# Side-chain substitutions in a nanobody directed at a phage protein

Target, a phage protein or one domain of it: MFYQNIELRSGLVDRILDSMEKGENFEFYFPFLENLLENPSQKAVSRLFDFLVANDIEITEDGYFYAWKVVRSNYFDCHSNTFDNSPGKVVKMPRTRVNDDDTQTCSRGLHVCSKSYIRHFGSSTSRVVKVKVHPRDVVSIPIDYNDAKMRTCQYEVVEDVTEQFK

Starting binder, a 118-residue nanobody (VHH): EVQLVESGGGLVQAGGSLRLSCAASGSISGIRFMRWYRQAPGKQRELVASIYSDGSIDYVDSVKGRFTISRDNAENTLYLQMNSLKPEDTAVYYCWDATLSDALRIYWGQGTQVTVSS

The predicted pose of the binder on its target:
Amino acid sequence: MFYQNIELRSGLVDRILDSMEKGENFEFYFPFLENLLENPSQKAVSRLFDFLVANDIEITEDGYFYAWKVVRSNYFDCHSNTFDNSPGKVVKMPRTRVNDDDTQTCSRGLHVCSKSYIRHFGSSTSRVVKVKVHPRDVVSIPIDYNDAKMRTCQYEVVEDVTEQFK
Amino acid sequence: EVQLVESGGGLVQAGGSLRLSCAASGSISGIRFMRWYRQAPGKQRELVASIYSDGSIDYVDSVKGRFTISRDNAENTLYLQMNSLKPEDTAVYYCWDATLSDALRIYWGQGTQVTVSS
Repeated sequence: MFYQNIELRSGLVDRILDSMEKGENFEFYFPFLENLLENPSQKAVSRLFDFLVANDIEITEDGYFYAWKVVRSNYFDCHSNTFDNSPGKVVKMPRTRVNDDDTQTCSRGLHVCSKSYIRHFGSSTSRVVKVKVHPRDVVSIPIDYNDAKMRTCQYEVVEDVTEQFK
Repeated sequence: EVQLVESGGGLVQAGGSLRLSCAASGSISGIRFMRWYRQAPGKQRELVASIYSDGSIDYVDSVKGRFTISRDNAENTLYLQMNSLKPEDTAVYYCWDATLSDALRIYWGQGTQVTVSS
């Protein structure tokens, strides 16, 4: 389906327009907007920013965002035990292999969550990693903006932040 | 109402060059985010090149060093210079423009065919 002469409405666009009207630094959002517009999912383009705001997820100056992931003590993912999430790694899988159905919560994909979502995980043997996510790599966003977990097809592991959650 | 019209496509031998143009009809004002996309038969539309609002440029890896995106703001025209063309570059090429003024509006061109023979 072609998007001929489409007016995009989203919380991000509203935030930018409000900042322009008020004379605030609206250009801060441009790297994130431009990166987000690379996402082939219309749902992700329209919904991601509101999801990030609802879950207190910070966007970065270069137009990415940070998210969190609980992993095994050896940094392998808890679900499939096949992806190494050691600090410095880029974790990826083909976008077409990620389940894009926003109504499915336990499905194929590289899951990441908000910081607040993991504050109640009580496993002393697990690790928590901070990851940097490009908005184009978000595949599915929960229908409920307050469900703090999303599926991606790629992220970079920045650091082990386990000590912050003890 | 704004329409984007691509031109410059055609049939070319492998190793050859083409220059695509995308001209805007109607009045466009505001901050612009401009791109080229392409779609080969039976494949998904893919991003080829972007010009960002600050003038920075990005390319998909398969065209780096061969394709050059540029724009002429005075003429409201976007360009794609395609050198060292390969059969896998065969596709319909689409101009894309997201314009921010009182809203964010996204415009697509109708496409121009590029065919690279081996």

The site comprises the target's N-terminal segment, including a strand from Ile6 to Leu8, and a helical surface bearing Val13, Leu17, Met20, Phe30, Leu33, Glu34, Leu37 and Glu38. The binder's CDR3 pairs with the strand, while CDR1 and CDR2 meet the helical surface. Numbering is sequential along each chain and follows no antibody scheme.

All structures and binding effects here are computed predictions, not experimental measurements. Each trial modifies the baseline, the best design up to that point.

## Trial 1: Ser101→Asn and Asp102→Met

After Ser101→Asn and Asp102→Met, the binder is predicted to show a large loss in affinity. In the baseline, both CDR3 residues graze target Leu17, and Ser101 also brushes target Met20. The variant has no reliable pose, a result that such light contacts do not explain.

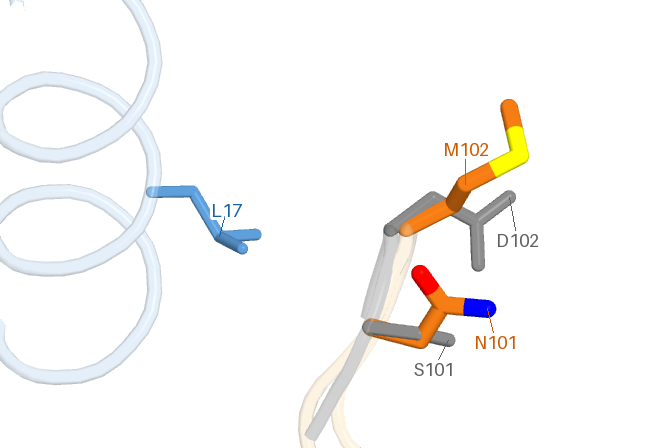
Ser101→Asn and Asp102→Met overlaid on the baseline pose near target Leu17, with old side chains gray, new ones orange and target residues blue. In every panel, a dashed line is a polar contact in that particular model; the text follows the consensus of the predictions, so the two can differ.

## Trial 2: Arg35→Lys

Arg35→Lys is predicted to be strongly unfavorable for binding. Arg35, in CDR1, hydrogen-bonds to the backbone of target Glu34 and Leu37 and rests against Leu37. Lysine keeps the charge, yet the complex cannot be modelled with confidence, suggesting that arginine's reach and branched hydrogen-bonding group matter.

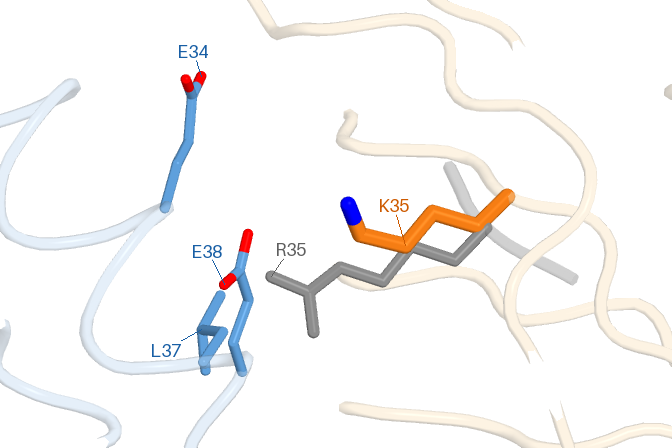
Arg35→Lys beside target Glu34, Leu37 and Glu38.

## Trial 3: Ser53→Glu and Ile106→Val

Predicted affinity after Ser53→Glu and Ile106→Val stands far below that of the baseline. Ser53, in CDR2, hydrogen-bonds to target Glu34 through both backbone and side chain, and CDR3 Ile106 pairs its backbone with target Ile6. The variant's placement is uncertain. Repulsion between the new glutamate and target Glu34 is plausible, but the shorter valine may also contribute.

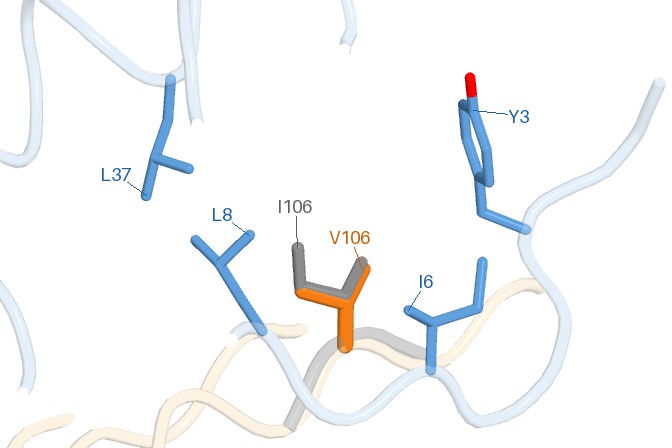
Ile106→Val overlaid on the baseline pose among target Tyr3, Ile6, Leu8 and Leu37.

## Trial 4: Phe33→Ser

Phe33→Ser is likely, by prediction, to be highly detrimental to binding. The CDR1 ring lies against target Phe30, Leu33 and Glu34. A small, polar serine probably leaves this largely hydrophobic patch uncovered, and no dependable pose emerges.

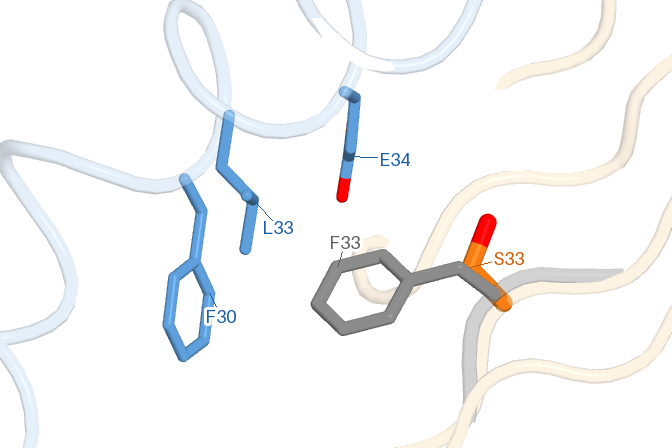
Phe33→Ser overlaid on the baseline pose beside target Phe30, Leu33 and Glu34.

## Trial 5: Tyr107→Ser

When Tyr107→Ser is applied, modelled binding weakens sharply. Tyr107, at the end of CDR3, leans on target Asn5, whereas the serine variant cannot be placed reliably. The ring may supply needed surface or support the loop itself.

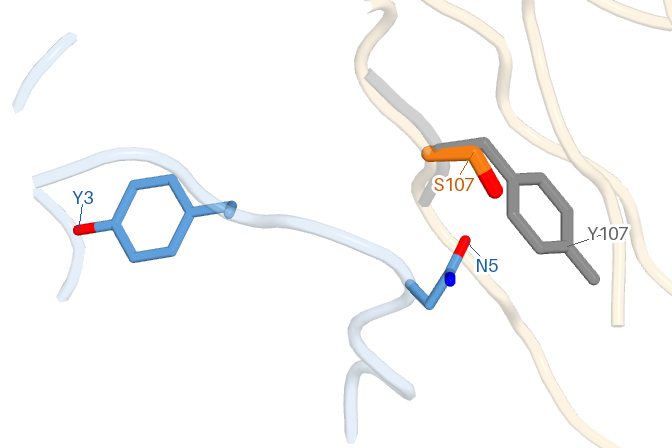
Tyr107→Ser overlaid on the baseline pose near target Tyr3 and Asn5.

## Trial 6: Ile31→Leu and Arg105→Leu

After Ile31→Leu and Arg105→Leu, the binder is expected to lose much of its affinity. CDR1 Ile31 touches target Phe30, while CDR3 Arg105 lies along target Glu7 and forms a salt bridge with it. The variant lacks a credible pose. Leucine cannot form that bridge, although the altered branching at position 31 could also be responsible.

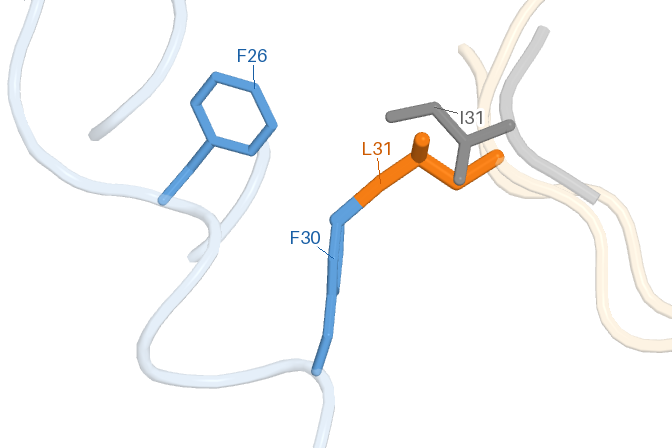
Ile31→Leu near target Phe26 and Phe30.

## Trial 7: Leu100→Arg and Ser101→Leu

Together, Leu100→Arg and Ser101→Leu are computed to be very unfavorable for binding. CDR3 Leu100 sits against target Met20 and Phe30, with Ser101 at the fringe of the interface. No binding mode is well defined afterward. A charge on this nonpolar patch may be costly, as may the extra bulk at position 101.

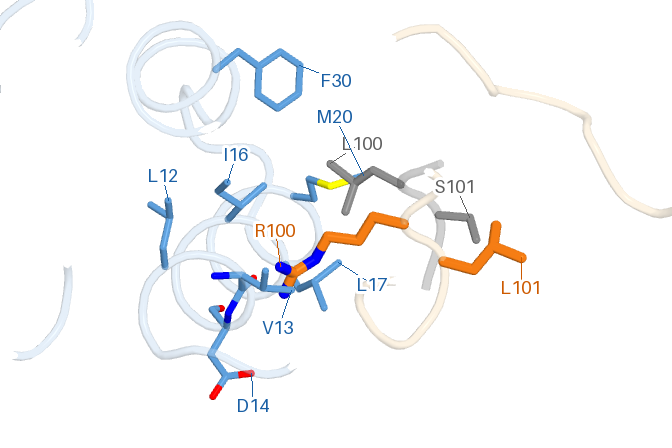
Leu100→Arg and Ser101→Leu overlaid on the baseline pose near target Val13, Ile16, Leu17, Met20 and Phe30.

## Trial 8: Phe33→Trp and Arg105→Thr

Computed affinity after Phe33→Trp and Arg105→Thr falls well below the baseline's, with no trustworthy pose. Tryptophan may be too large for the space that Phe33 fills against target Phe30, Leu33 and Glu34. Threonine also forfeits the salt bridge to target Glu7, so the two effects cannot be separated.

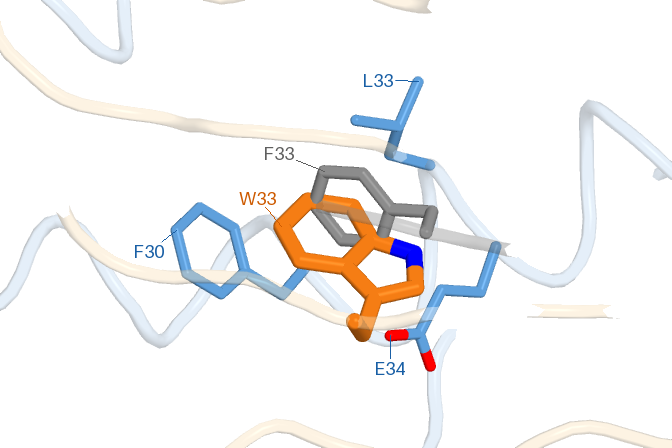
Phe33→Trp beside target Phe30, Leu33 and Glu34.

## Trial 9: Arg35→Lys and Ala103→Asn

Combining Arg35→Lys with Ala103→Asn is predicted to be severely detrimental to binding. CDR3 Ala103 touches target Glu7 in the baseline, but the variant's contacts cannot be assigned. Lysine alone has a similar effect in trial 2, so little can be inferred about the asparagine.

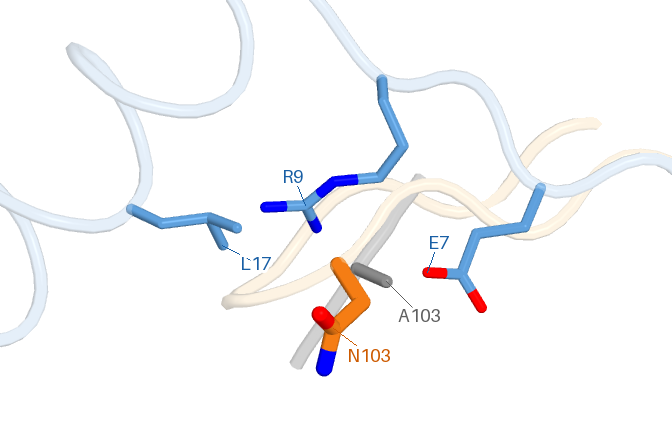
Ala103→Asn overlaid on the baseline pose near target Glu7, Arg9 and Leu17.

## Trial 10: Phe33→Arg and Tyr107→Glu

When Phe33→Arg and Tyr107→Glu are applied, binding is expected to weaken greatly. Charged side chains replace the rings that meet target Phe30, Leu33, Glu34 and Asn5, and the pose becomes uncertain. Either change could suffice, since serine is poorly tolerated at each position.

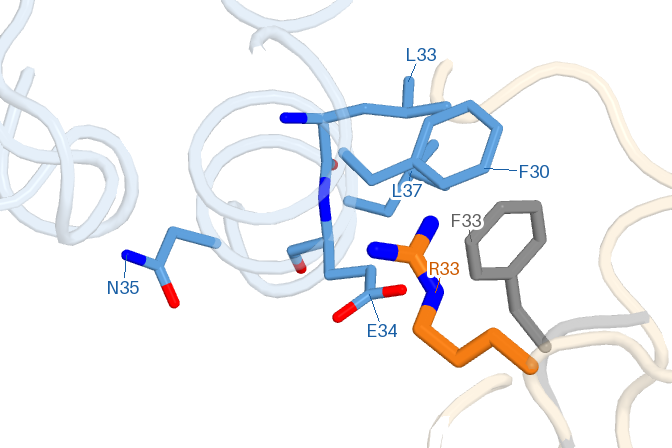
Phe33→Arg overlaid on the baseline pose near target Phe30, Leu33, Glu34, Asn35 and Leu37.

## Trial 11: Ser53→Ala

After Ser53→Ala, the binder is predicted to gain affinity over the baseline. Alanine gives up the side-chain hydrogen bond to target Glu34, keeps the backbone one and now contacts target Phe30. Elsewhere, binder Ile106 gains packing against target Ile6. A methyl group beside the aromatic ring appears to be worth more than the hydroxyl's bond. This variant becomes the baseline.

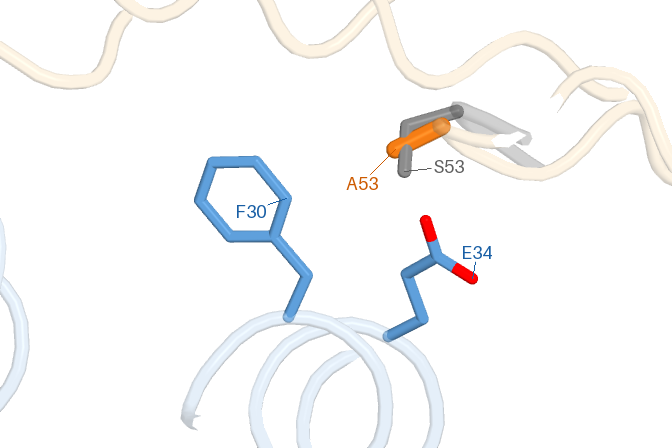
Ser53→Ala beside target Phe30 and Glu34.

## Trial 12: Leu104→Val

Leu104→Val is modelled as markedly unfavorable for binding. Like leucine, valine at this CDR3 position pairs its backbone with target Leu8 and touches target Leu8, Val13 and Leu33. Elsewhere, binder Arg45 parts from target Tyr3, and binder Leu100 from target Leu17. These changes hardly account for so large an effect; the shorter side chain may fill the hydrophobic pocket less completely.

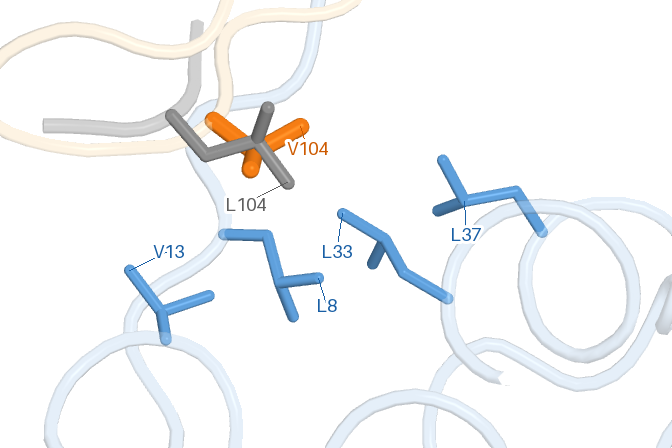
Leu104→Val among target Leu8, Val13, Leu33 and Leu37.

## Trial 13: Arg35→Asn and Leu104→Thr

Expected affinity after Arg35→Asn and Leu104→Thr stands far beneath that of the baseline, and no reliable complex is obtained. Asparagine is probably too short to reach the backbone of target Glu34 and Leu37, while threonine brings a hydroxyl toward target Leu8, Val13 and Leu33. Both positions are sensitive even to milder changes.

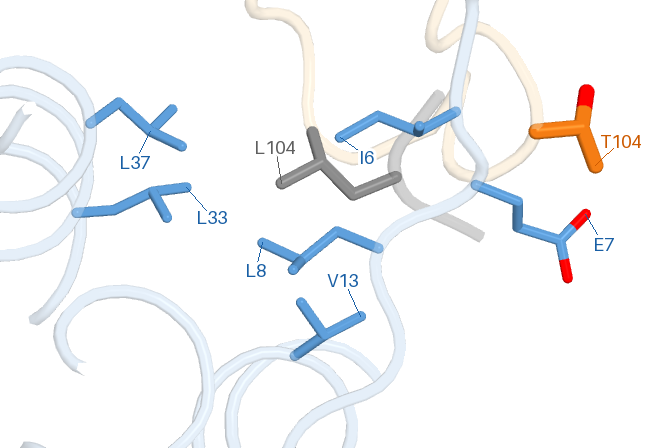
Leu104→Thr overlaid on the baseline pose near target Ile6, Glu7, Leu8, Val13, Leu33 and Leu37.

## Trial 14: Leu100→Ser

Leu100→Ser is likely, in the model, to impair binding severely. In the current baseline, Leu100 covers target Leu17, Met20 and Phe30, whereas the serine variant has no well-defined pose. As with trial 7, the result is consistent with a need for nonpolar bulk here.

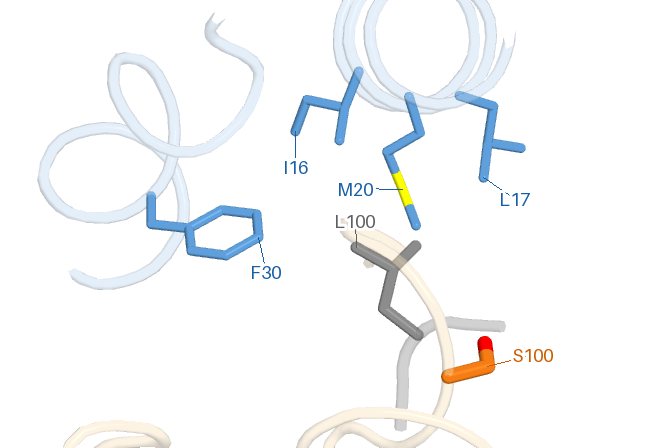
Leu100→Ser overlaid on the baseline pose near target Ile16, Leu17, Met20 and Phe30.

## Trial 15: Ser101→Ile and Leu104→Gly

When Ser101→Ile and Leu104→Gly are applied, predicted binding weakens drastically and the pose is unresolved. Ser101 only skims target Leu17, but Leu104 occupies the pocket formed by target Leu8, Val13 and Leu33. Glycine would empty that pocket and could loosen the strand pairing, though a contribution from isoleucine cannot be excluded.

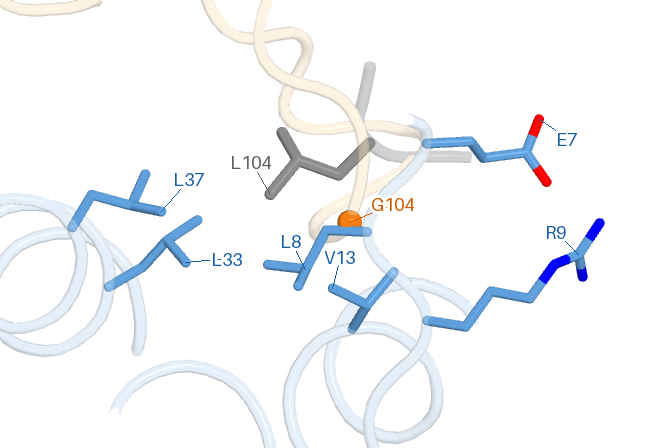
Leu104→Gly overlaid on the baseline pose near target Glu7, Leu8, Arg9, Val13, Leu33 and Leu37.

## Trial 16: Tyr52→Lys

After Tyr52→Lys, the binder is predicted to show approximate parity in affinity with the baseline. Lysine at this CDR2 position lies against target Glu34, as tyrosine does, without forming a salt bridge. Binder Glu1 gains a hydrogen bond to target Asn5, and binder Leu104 reaches target Leu37. Conversely, binder Arg45 and Trp108 lose their packing on target Tyr3, and binder Ile106 its packing on target Ile6. The ring seems dispensable, but charge alone brings no evident benefit. The baseline retains tyrosine.

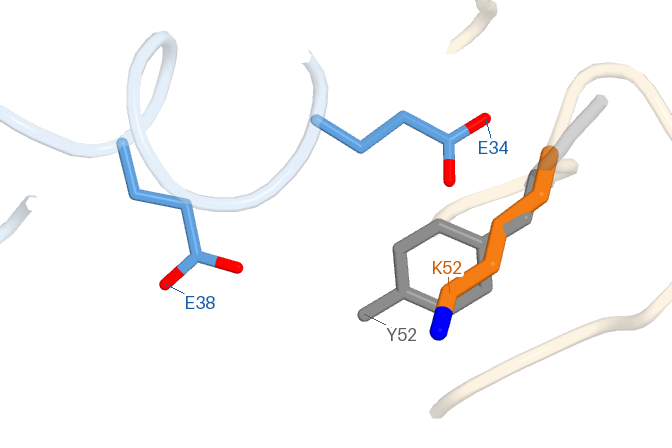
Tyr52→Lys near target Glu34 and Glu38.

## Trial 17: Tyr52→Arg and Asp58→Ser

Together, Tyr52→Arg and Asp58→Ser are predicted to be favorable for binding. Arginine keeps the packing against target Glu34 and adds a salt bridge to it and a hydrogen bond to target Asn35, although binder Leu100 loses touch with target Leu17. Position 58, also in CDR2, makes no persistent target contact as either residue. Arginine's new bonds offer a plausible explanation, but removing a negative charge could also help, and neither substitution is tested alone. Both are carried forward.

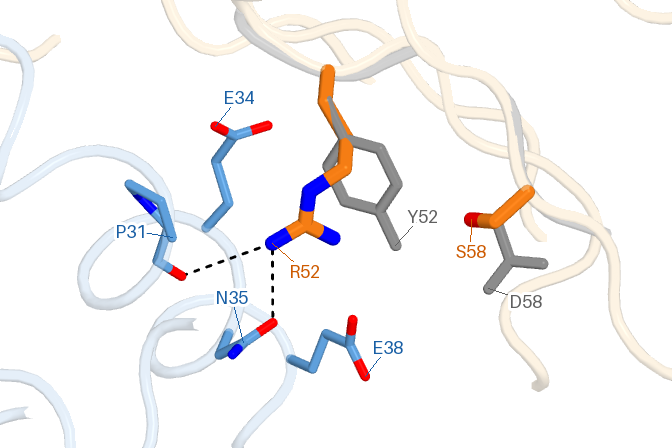
Tyr52→Arg and Asp58→Ser with target Pro31, Glu34, Asn35 and Glu38.

## The resulting design and what the target asks of a binder

The best design overall is that of trial 17: EVQLVESGGGLVQAGGSLRLSCAASGSISGIRFMRWYRQAPGKQRELVASIRADGSISYVDSVKGRFTISRDNAENTLYLQMNSLKPEDTAVYYCWDATLSDALRIYWGQGTQVTVSS

It carries Tyr52→Arg, Ser53→Ala and Asp58→Ser. Its predicted binding is far better than that of the starting nanobody, and its interface is modelled with confidence.

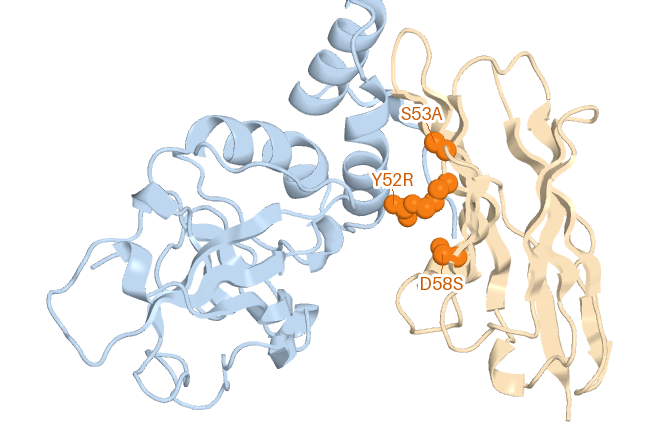
The final complex, with the target pale blue, the binder pale orange and the side chains that differ from the start as orange spheres.

The predictions favor a binder whose CDR3 pairs with the target strand, through Leu104 to target Leu8 and Ile106 to target Ile6. Hydrophobic side chains appear to anchor the interface: binder Leu104 against target Leu8, Val13 and Leu33, and binder Phe33 and Leu100 around target Phe30. They also favor arginine at binder position 35, bonding to the target backbone, and tyrosine at 107, beside target Asn5. Binder Arg105, opposite target Glu7, is prudent to keep, although it is only ever replaced alongside another residue. Framework residues, including Arg45, Tyr94 and Trp108, complete the modelled interface around target Tyr3.

Room for predicted improvement lies in CDR2: a small nonpolar residue at 53 beside target Phe30 and, in combination with Ser58, an arginine at 52 reaching target Glu34 and Asn35. The predictions argue against shrinking the hydrophobic anchors or making them polar and, more tentatively, against placing an acid beside target Glu34 or enlarging Ser101. Even conservative exchanges such as Arg35→Lys and Leu104→Val carry a large predicted cost.